The target was the Soul heme-binding protein from Flavobacteriales: MNSKTLFSTLLITSFMLSFSQSYESHKYETLFSDDNFEVRNYEPVLKAKTYSEKGSNDNFGKLFRYISGYNEKNQKISMTTPVYMKEENEKLMMEFVLPSKFSLENVSQPLSGQVEIYEDRGGLYASVRYSGYSNSSKRNKHRKLLIEKLKELDINPLGDFLYLSYDSPYKFYNRRNEVVVAIKDFEKDN

The starting design was a 66-residue minibinder: MKKFKIIEVTIEVNGEEYEFYFIKEGNKIVAVISGDGPPFEPKSYDTLEEAIEEVKELIKKSLEEE

Predicted starting complex, target first:
């Protein structure tokens, strides 16, 4: 005699939503927005920066050790978003944004000579957002789109293109990646 | 501060290459970090192979969203 029991309703909190975390983020004001393109005015912020040679990339490890307590005060420093990256010649650069409660006067200094703390003055940037897990093909495509958009608007890029990442590896949906570049001037038309 | 080793792995899915970092402590993998993203809460794996297979599945799910 088979008895059927009530189905247990497994409350599936979306597995993806369970891995979503809210990090403090580098603050900015949006001055213009069109689809996946924005012009932003970033606030000043402290950053921890490091470089590696191609083929020996340990940038994340160096910055992660710094925020995990490898610093003079043995202080754990909260992770933030985004992580800033660029490739220049044979060097790879990475920066972590430090929480806004820190200043040059109170921040714990790195024990590694390879990690530098500095104040980024912020300012005007143009950005293009793209989704999914980033790779070389996507980075190249969206850098070109940013360049094309800036030409359409007659805006001159200043300096290097930076690649920004916001999401943990476990968030496979609604991922936010960006390519950004400093710009000289931006004025809204009436 | 705990001692750890970072292992960089290139993972290929559908002809595209993705770089990930795995944090090893002792004999276990204790975190996965995308090459482009901040750390997530640690998740323990007995082997690197298990960690790589989970990341491959995450990438495949992401591509299905596209």
């Amino acid at each position: 005699m088979n008895s059927k029991t009530l189905f247990s309703t497994l409350l599936i909190t979306s597995f993806m939503l369970s891995f979503s975390q809210s990090y403090e983020s580098h603050k900015y004001e949006t001055l213009f927005s069109d689809d996946n393109f924005e012009v932003r005015n970033y606030e000043p912020v402290l950053k921890a920066k490091t470089y590696s040679e191609k083929g020996s990339n340990d940038n994340f490890g160096k910055l992660f050790r710094y925020i995990s307590g490898y610093n003079e005060k043995n202080q754990k420093i909260s992770m933030t978003t985004p992580v800033y990256m660029k490739e220049e010649n044979e060097k790879l650069m990475m920066e972590f944004v430090l929480p806004s409660k820190f200043s040059l006067e109170n921040v714990s200094q790195p024990l590694s000579g390879q990690v530098e703390i500095y104040e980024d003055r912020g300012g005007l940037y143009a950005s293009v957002r793209y989704s999914g897990y980033s790779n070389s093909s996507k980075r190249n495509k969206h850098r070109k789109l940013l360049i094309e958009k800036l030409k359409e608007l007659d805006i001159n890029p200043l300096g290097d293109f930076l690649y920004l990442s916001y999401d943990s590896p476990y968030k496979f949906y609604n991922r936010r990646n960006e390519v950004v570049v400093a710009i000289k001037d931006f004025e809204k038309d009436n | 501060m705990k001692k750890f080793k970072i292992i960089e792995v290139t993972i290929e899915v559908n002809g595209e290459e993705y770089e990930f970092y795995f944090i090893k402590e002792g004999n276990k993998i204790v975190a996965v970090i995308s090459g482009d993203g901040p750390p997530f809460e640690p998740k323990s794996y007995d082997t690197l192979e298990e960690a790589i297979e989970e990341v491959k599945e995450l990438i495949k799910k992401s591509l299905e969203e596209e």

On one side of the site, a target helix presented F60 and F64 near the hydrophobic M79, V83 and M85. On the other, target loops carried Y133, P169, Y170, F172 and the charged R175, while the stretch from Y163 to S168 offered hydrogen-bonding groups. The binder met this surface with its strands, its helix and the loop following its third strand. All structures and outcomes described here were predicted by computation, and none was measured in an experiment.

The first mutant, S34E+D36N+F40D, outperformed the starting design in silico. On the binder's third strand, S34 had rested against target P169, whereas E34 lay against Y133 and formed a salt bridge with R175. In the following loop, N36 kept its contact with target M85 but gave up the aspartate's salt bridge to R139 and hydrogen bonds to S134 and S165. Binder D40 added a hydrogen bond to target S168, where phenylalanine had only packed. The new polar pairings probably outweighed the losses, though no single change could be credited. This became the working design.

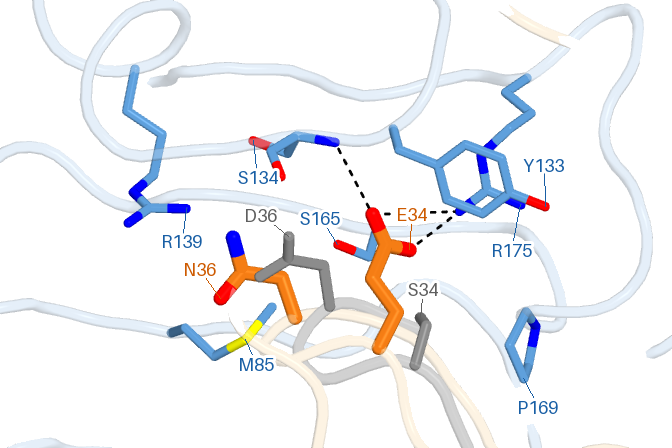
D36N and S34E near target M85, Y133, R139 and R175, with old side chains gray, new ones orange and target residues blue. The close-ups each come from a single predicted structure, whose polar contacts are dashed; the text follows the consensus of the predictions, so the two can differ.

With I6A+L58V+K61D, predicted binding was greatly reduced. On the first strand, A6 replaced the isoleucine's packing against target D58 with a backbone hydrogen bond. In the binder's helix, V58 reached target Y133 but no longer Y170 or F172, while D61 stayed against F172. Lost hydrophobic coverage, or a carboxylate beside an aromatic ring, may have been responsible. A new salt bridge from binder E19 to target R139 did not rescue the mutant, and it was dropped.

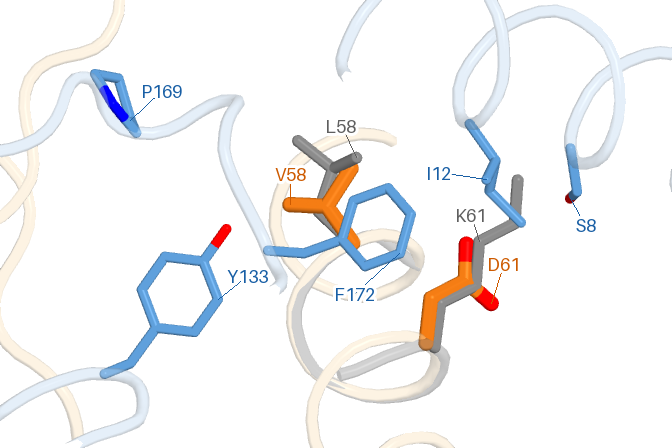
L58V and K61D near target Y133, P169 and F172, with the old binder superimposed on the new pose.

P42S on its own had a positive predicted effect. The loop proline had made no lasting contact, and the serine only grazed target Y170, but the binder shifted on the site. Its N36 now hydrogen-bonded to the backbone of target V83 and Y163, and its P38 reached target T81, while its Y21 stopped packing against target N57. The benefit therefore seemed indirect, perhaps coming from a loop that could settle differently. S42 joined the working design.

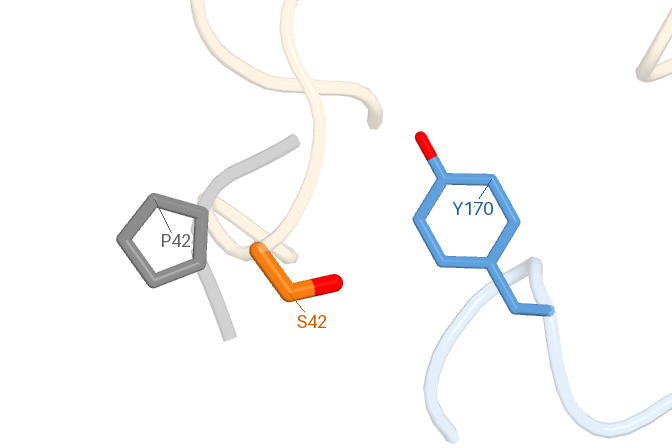
P42S beside target Y170, with the old binder superimposed on the new pose.

M1L+E17H+Y18F left predicted binding essentially unchanged. Binder L1 touched target G69 as well as Y70. On the second strand, F18 kept its ring against target Y133 and N135 but lost the tyrosine's hydrogen bond to N135 and its contact with S134. Binder E16 and H17 picked up hydrogen bonds to N135, which may have compensated. These changes were not kept.

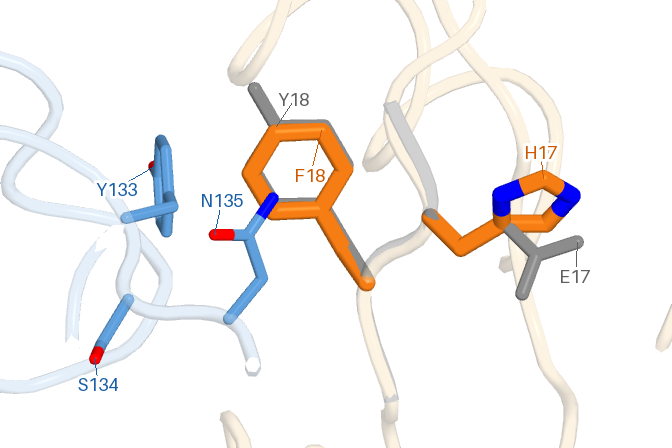
Y18F and E17H beside target Y133, S134 and N135.

E16L+N36I+I59F underperformed the working design in silico by a wide margin. Binder position 16 remained peripheral, and F59 lay against target Y133 as the isoleucine had. The clearest difference was in the binder's loop, where I36 touched target M85 and M94 but could not reproduce the amide's hydrogen bonds to V83, Y163 and S165. Leaving those polar groups without their partner was a likely cost. Binder F20, Y21 and E34 also lost interactions with target Y133, N57 and S134, respectively.

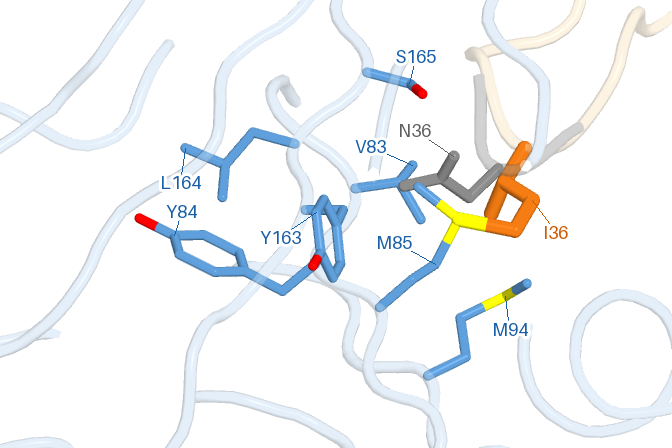
N36I among target V83, M85, M94, Y163 and S165.

For E16Y+E34W+I59M, the predicted effect was strongly negative. Binder Y16 packed against target N135, and M59 preserved the contact with Y133. W34 spread over target Y133, S134, S165 and P169, but gave up the glutamate's salt bridge to R175 and its hydrogen bond to the S134 backbone. Nearby, binder N36 lost its hold on the target backbone. A bulky ring plausibly made a poor substitute for a charge pair here, and may have displaced the loop too.

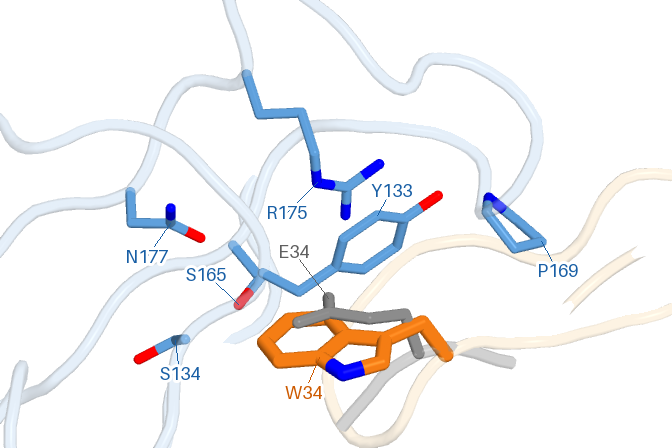
E34W among target Y133, S134, S165, P169 and R175.

I6Q+D40Y+K43D sharply reduced predicted binding. Binder Q6 traded packing against target G61 for a hydrogen bond to the N57 backbone, and D43 lost the lysine's contact with target Y170. Binder F4 also came away from target F64 and R65. Y40 looked well accommodated, lying along target D167 to Y170 and bonding to the backbone there. The packing lost elsewhere may have mattered more, but the changes were not separated.

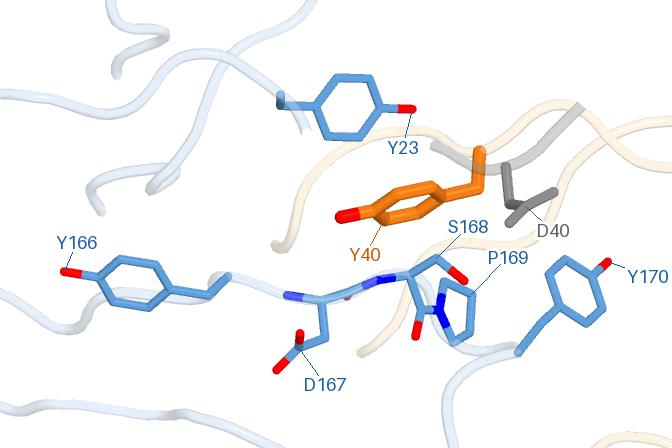
D40Y beside target Y23, D167, S168, P169 and Y170.

The single change S62D underperformed in silico. From the binder's helix, the serine had fitted against target Y133 and F172 and hydrogen-bonded to the F172 backbone. Aspartate touched G132 and Y133 and lost F172 altogether. A small hydroxyl can donate a hydrogen bond, whereas a carboxylate cannot and is costly to shield from water, which probably explained the preference for serine among these rings.

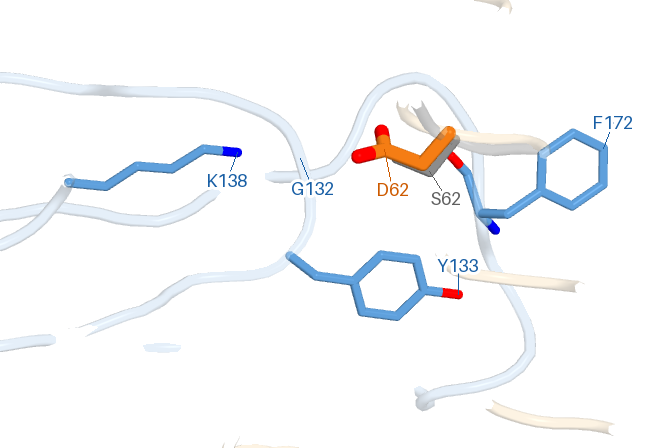
S62D near target G132, Y133, K138 and F172.

I33Q made no appreciable difference to predicted binding. Glutamine lay against target F60 just as isoleucine had, presumably using its methylene groups. Binder Y21 and I23 also gained contact with F60, while N36 lost its hydrogen bond to target V83. This third-strand position evidently tolerated a polar side chain, but the working design stayed as it was.

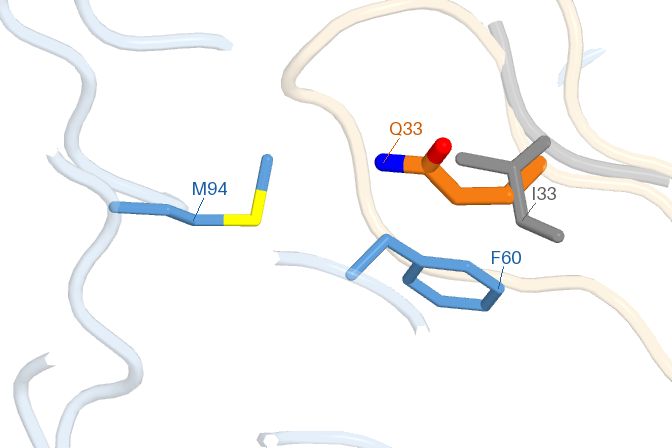
I33Q beside target F60 and M94.

Predicted binding was reduced by P38Y. The tyrosine touched the same target residues as the proline, namely Y23, M79, T81, Y166 and D167, so its own contacts did not explain the result. Elsewhere, binder I6 left target G61, E34 left target P169, and N36 lost its bond to target V83. Possibly the compact, rigid proline let the rest of the binder sit closer.

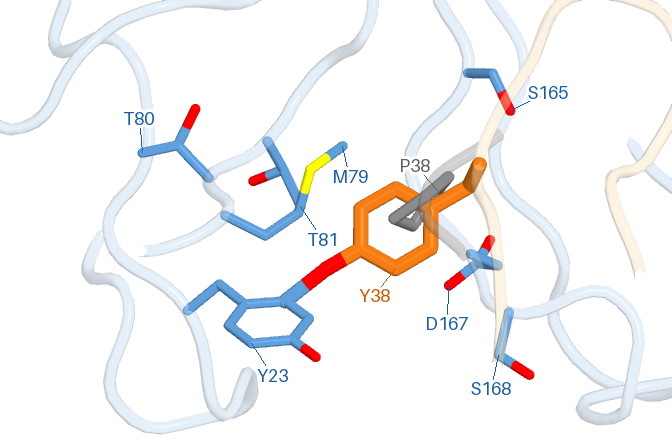
P38Y among target Y23, M79, T81 and D167.

E16R+P39L+L58I had a large negative predicted effect. Binder R16 found no stable partner. P39 had nestled against target F60, F64 and M79, and leucine lost F60 while adding a backbone hydrogen bond to Y23. Across the interface, binder I58 and F20 no longer reached target Y133, and Y18 lost packing against target S134 and N135. Both aromatic patches thus appeared to loosen, which a new salt bridge between binder E41 and target K76 did not offset.

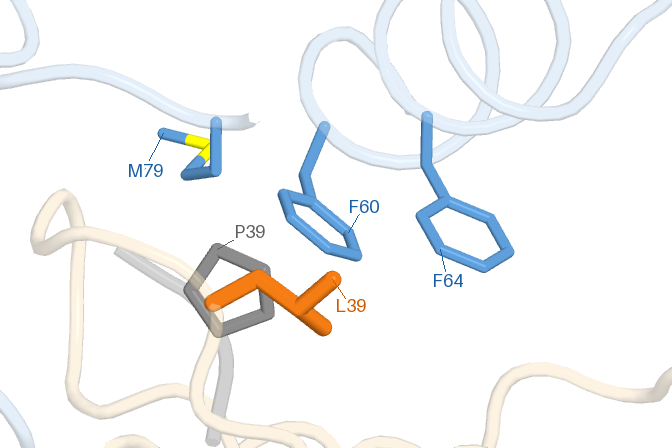
P39L beside target F60, F64 and M79.

P39L+D40W+K61V fell far short of the working design in silico. This time binder L39 retained only target M79. W40 merely brushed target Y23, abandoning the aspartate's hydrogen bond to S168 and its packing along S168 to Y170, and binder N36 lost its bonds to the target backbone. V61 still touched target F172, so the damage seemed to lie in the loop. Both mutants containing P39L had fared badly, which cast suspicion on that change without isolating it.

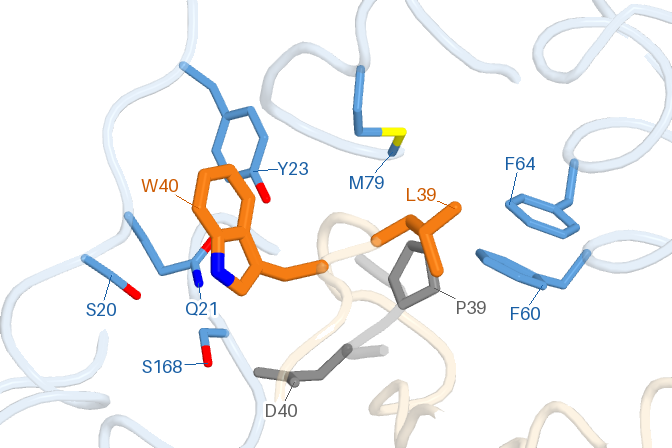
P39L and D40W near target Y23, F60, F64, M79 and S168.

With E16I+E17R+L58K, predicted binding dropped steeply. Binder I16 packed against target N135, which R17 only skimmed. K58 kept the leucine's contacts with target Y170 and F172 but not Y133, and binder Y18, N36 and P38 lost interactions with target S134, V83 and T81, respectively. Placing a charge in a largely hydrophobic patch was one plausible penalty, although removing the acidic side chains from the second strand could also have contributed.

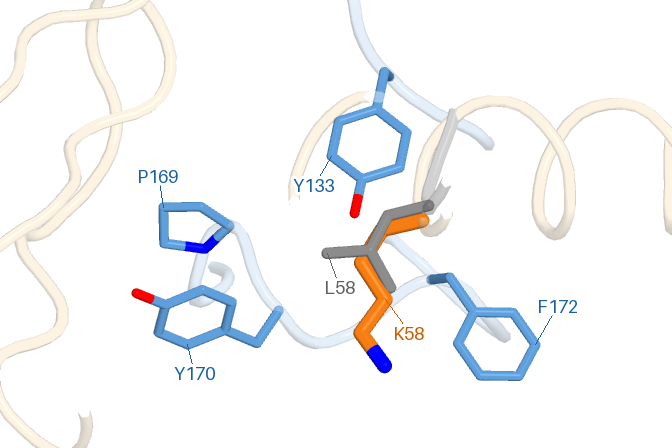
L58K among target Y133, P169, Y170 and F172.

The predicted effect of F4Y+L58F+I59L was roughly neutral. Binder Y4 stayed against target F64 and R65 and added a backbone hydrogen bond to R65, while L59 stayed against target Y133. F58 touched target Y170 and F172 but not Y133, just as the lysine had, so losing that contact was unlikely to explain the preceding result by itself. Gains and losses elsewhere appeared to balance, and these conservative changes were not adopted.

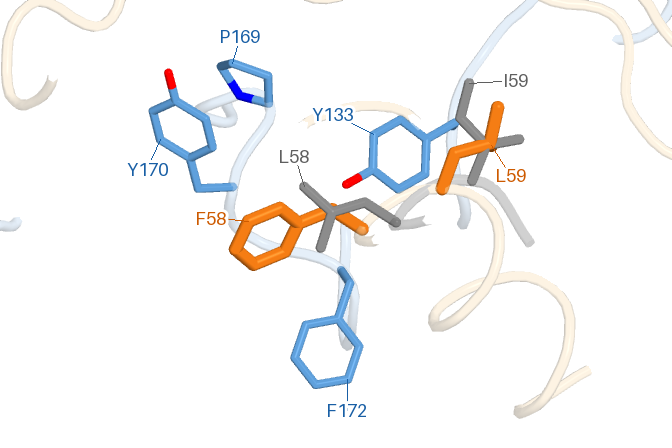
L58F and I59L near target Y133, P169, Y170 and F172.

S42A markedly underperformed in silico. Locally, only the serine's glancing contact with target Y170 disappeared. However, binder N36 lost its hydrogen bonds to the backbone of target V83 and Y163, and P38 left target T81, the very interactions that had arrived with P42S. Since neither proline nor alanine supported them, the serine hydroxyl probably helped to shape the loop, and merely removing the proline ring was not enough.

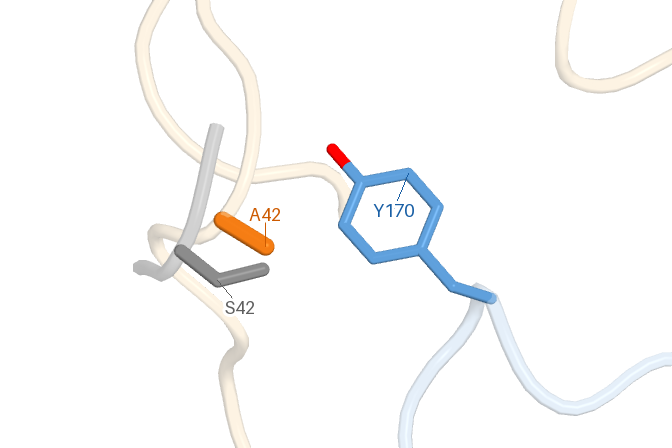
S42A beside target Y170.

Predicted binding was improved by I23V+I33Q+E54D. On the second strand, V23 touched target F60 as well as F64, and binder Q33 and Y21 also lay against F60. In the helix, D54 remained as marginal to target Y170 as the glutamate had been. Binder F4 gained a backbone hydrogen bond to target R65 and P38 reached target V83, while hydrogen bonds from binder N36 to V83 and from binder Y45 to Y170 were lost. Because I33Q alone had been neutral, the gain presumably involved the other changes or the combination, perhaps through a closer fit against the target helix. All three entered the working design.

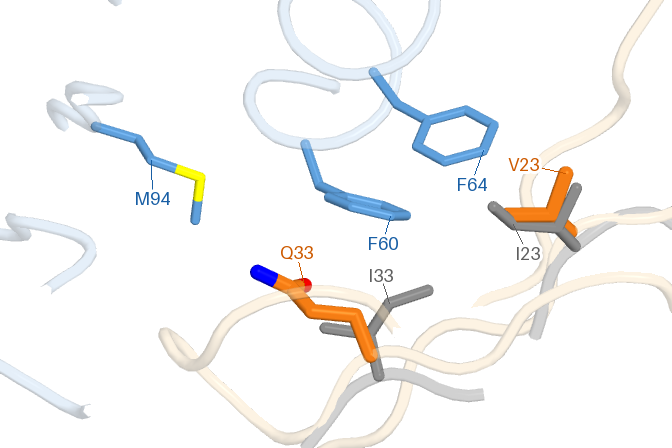
I23V and I33Q near target F60, F64 and M94.

E34D+L58A+E66A performed about level with the new working design in silico. The shorter D34 kept the salt bridge to target R175 and the contact with P169, though it lost Y133 and S134. Binder A58 only brushed the target's aromatic patch, and A66 gave up the salt bridge to target K138. This suggested that charge mattered more than reach at position 34, and that neither a large residue at 58 nor the terminal salt bridge was essential. The mutant was not carried forward.

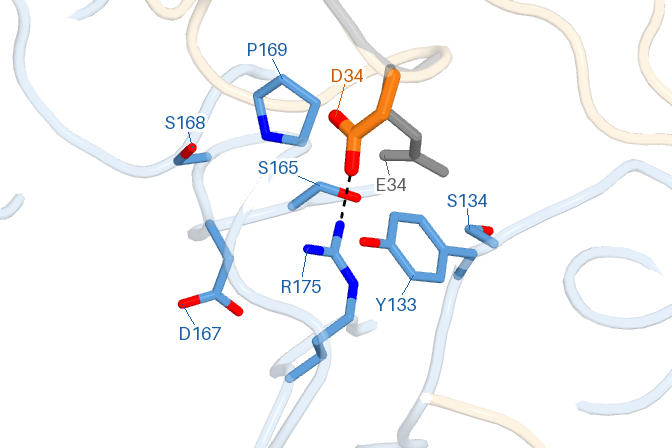
E34D among target Y133, S134, P169 and R175.

The best design overall was I23V+I33Q+S34E+D36N+F40D+P42S+E54D, which far outperformed the start in silico and had a confidently predicted interface. Its sequence was: MKKFKIIEVTIEVNGEEYEFYFVKEGNKIVAVQEGNGPPDESKSYDTLEEAIEDVKELIKKSLEEE

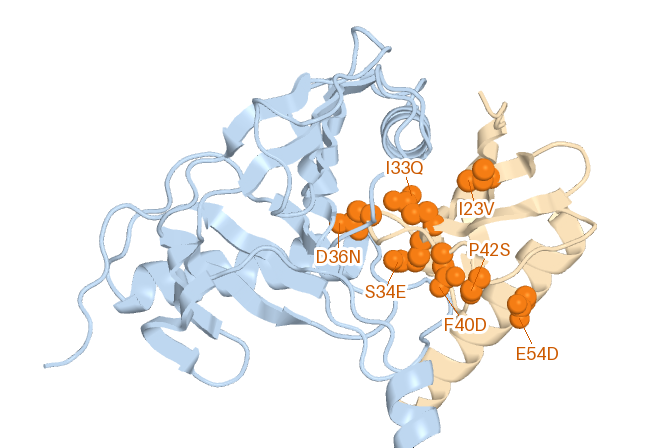
The whole final complex, with the target pale blue, the binder pale orange and the side chains that differ from the start as orange spheres.

Taken together, the predictions favored a precisely shaped binder loop with polar anchors. They favored an acidic residue at 34 facing target R175, asparagine at 36 bonding to target Y163 and S165, and aspartate at 40 beside target S168, although those positions were only changed in combination. Compact prolines suited binder positions 38 and 39 around target M79. Serine at 42 had the clearest support from single changes, despite hardly touching the target.

Around that loop, the predictions favored covering both aromatic patches. Binder F4, I6, Y21, V23 and Q33 lay over the helix bearing target F60 and F64. Binder Y18, F20, L58, I59 and a small hydrogen-bonding S62 met target Y133, Y170 and F172, with some latitude in size at 58. They disfavored aspartate at 62, tyrosine at 38 and alanine at 42. Less certainly, because other changes came along, they also disfavored leucine at 39, lysine at 58, and hydrophobic or aromatic replacements for the polar side chains at 34, 36 and 40.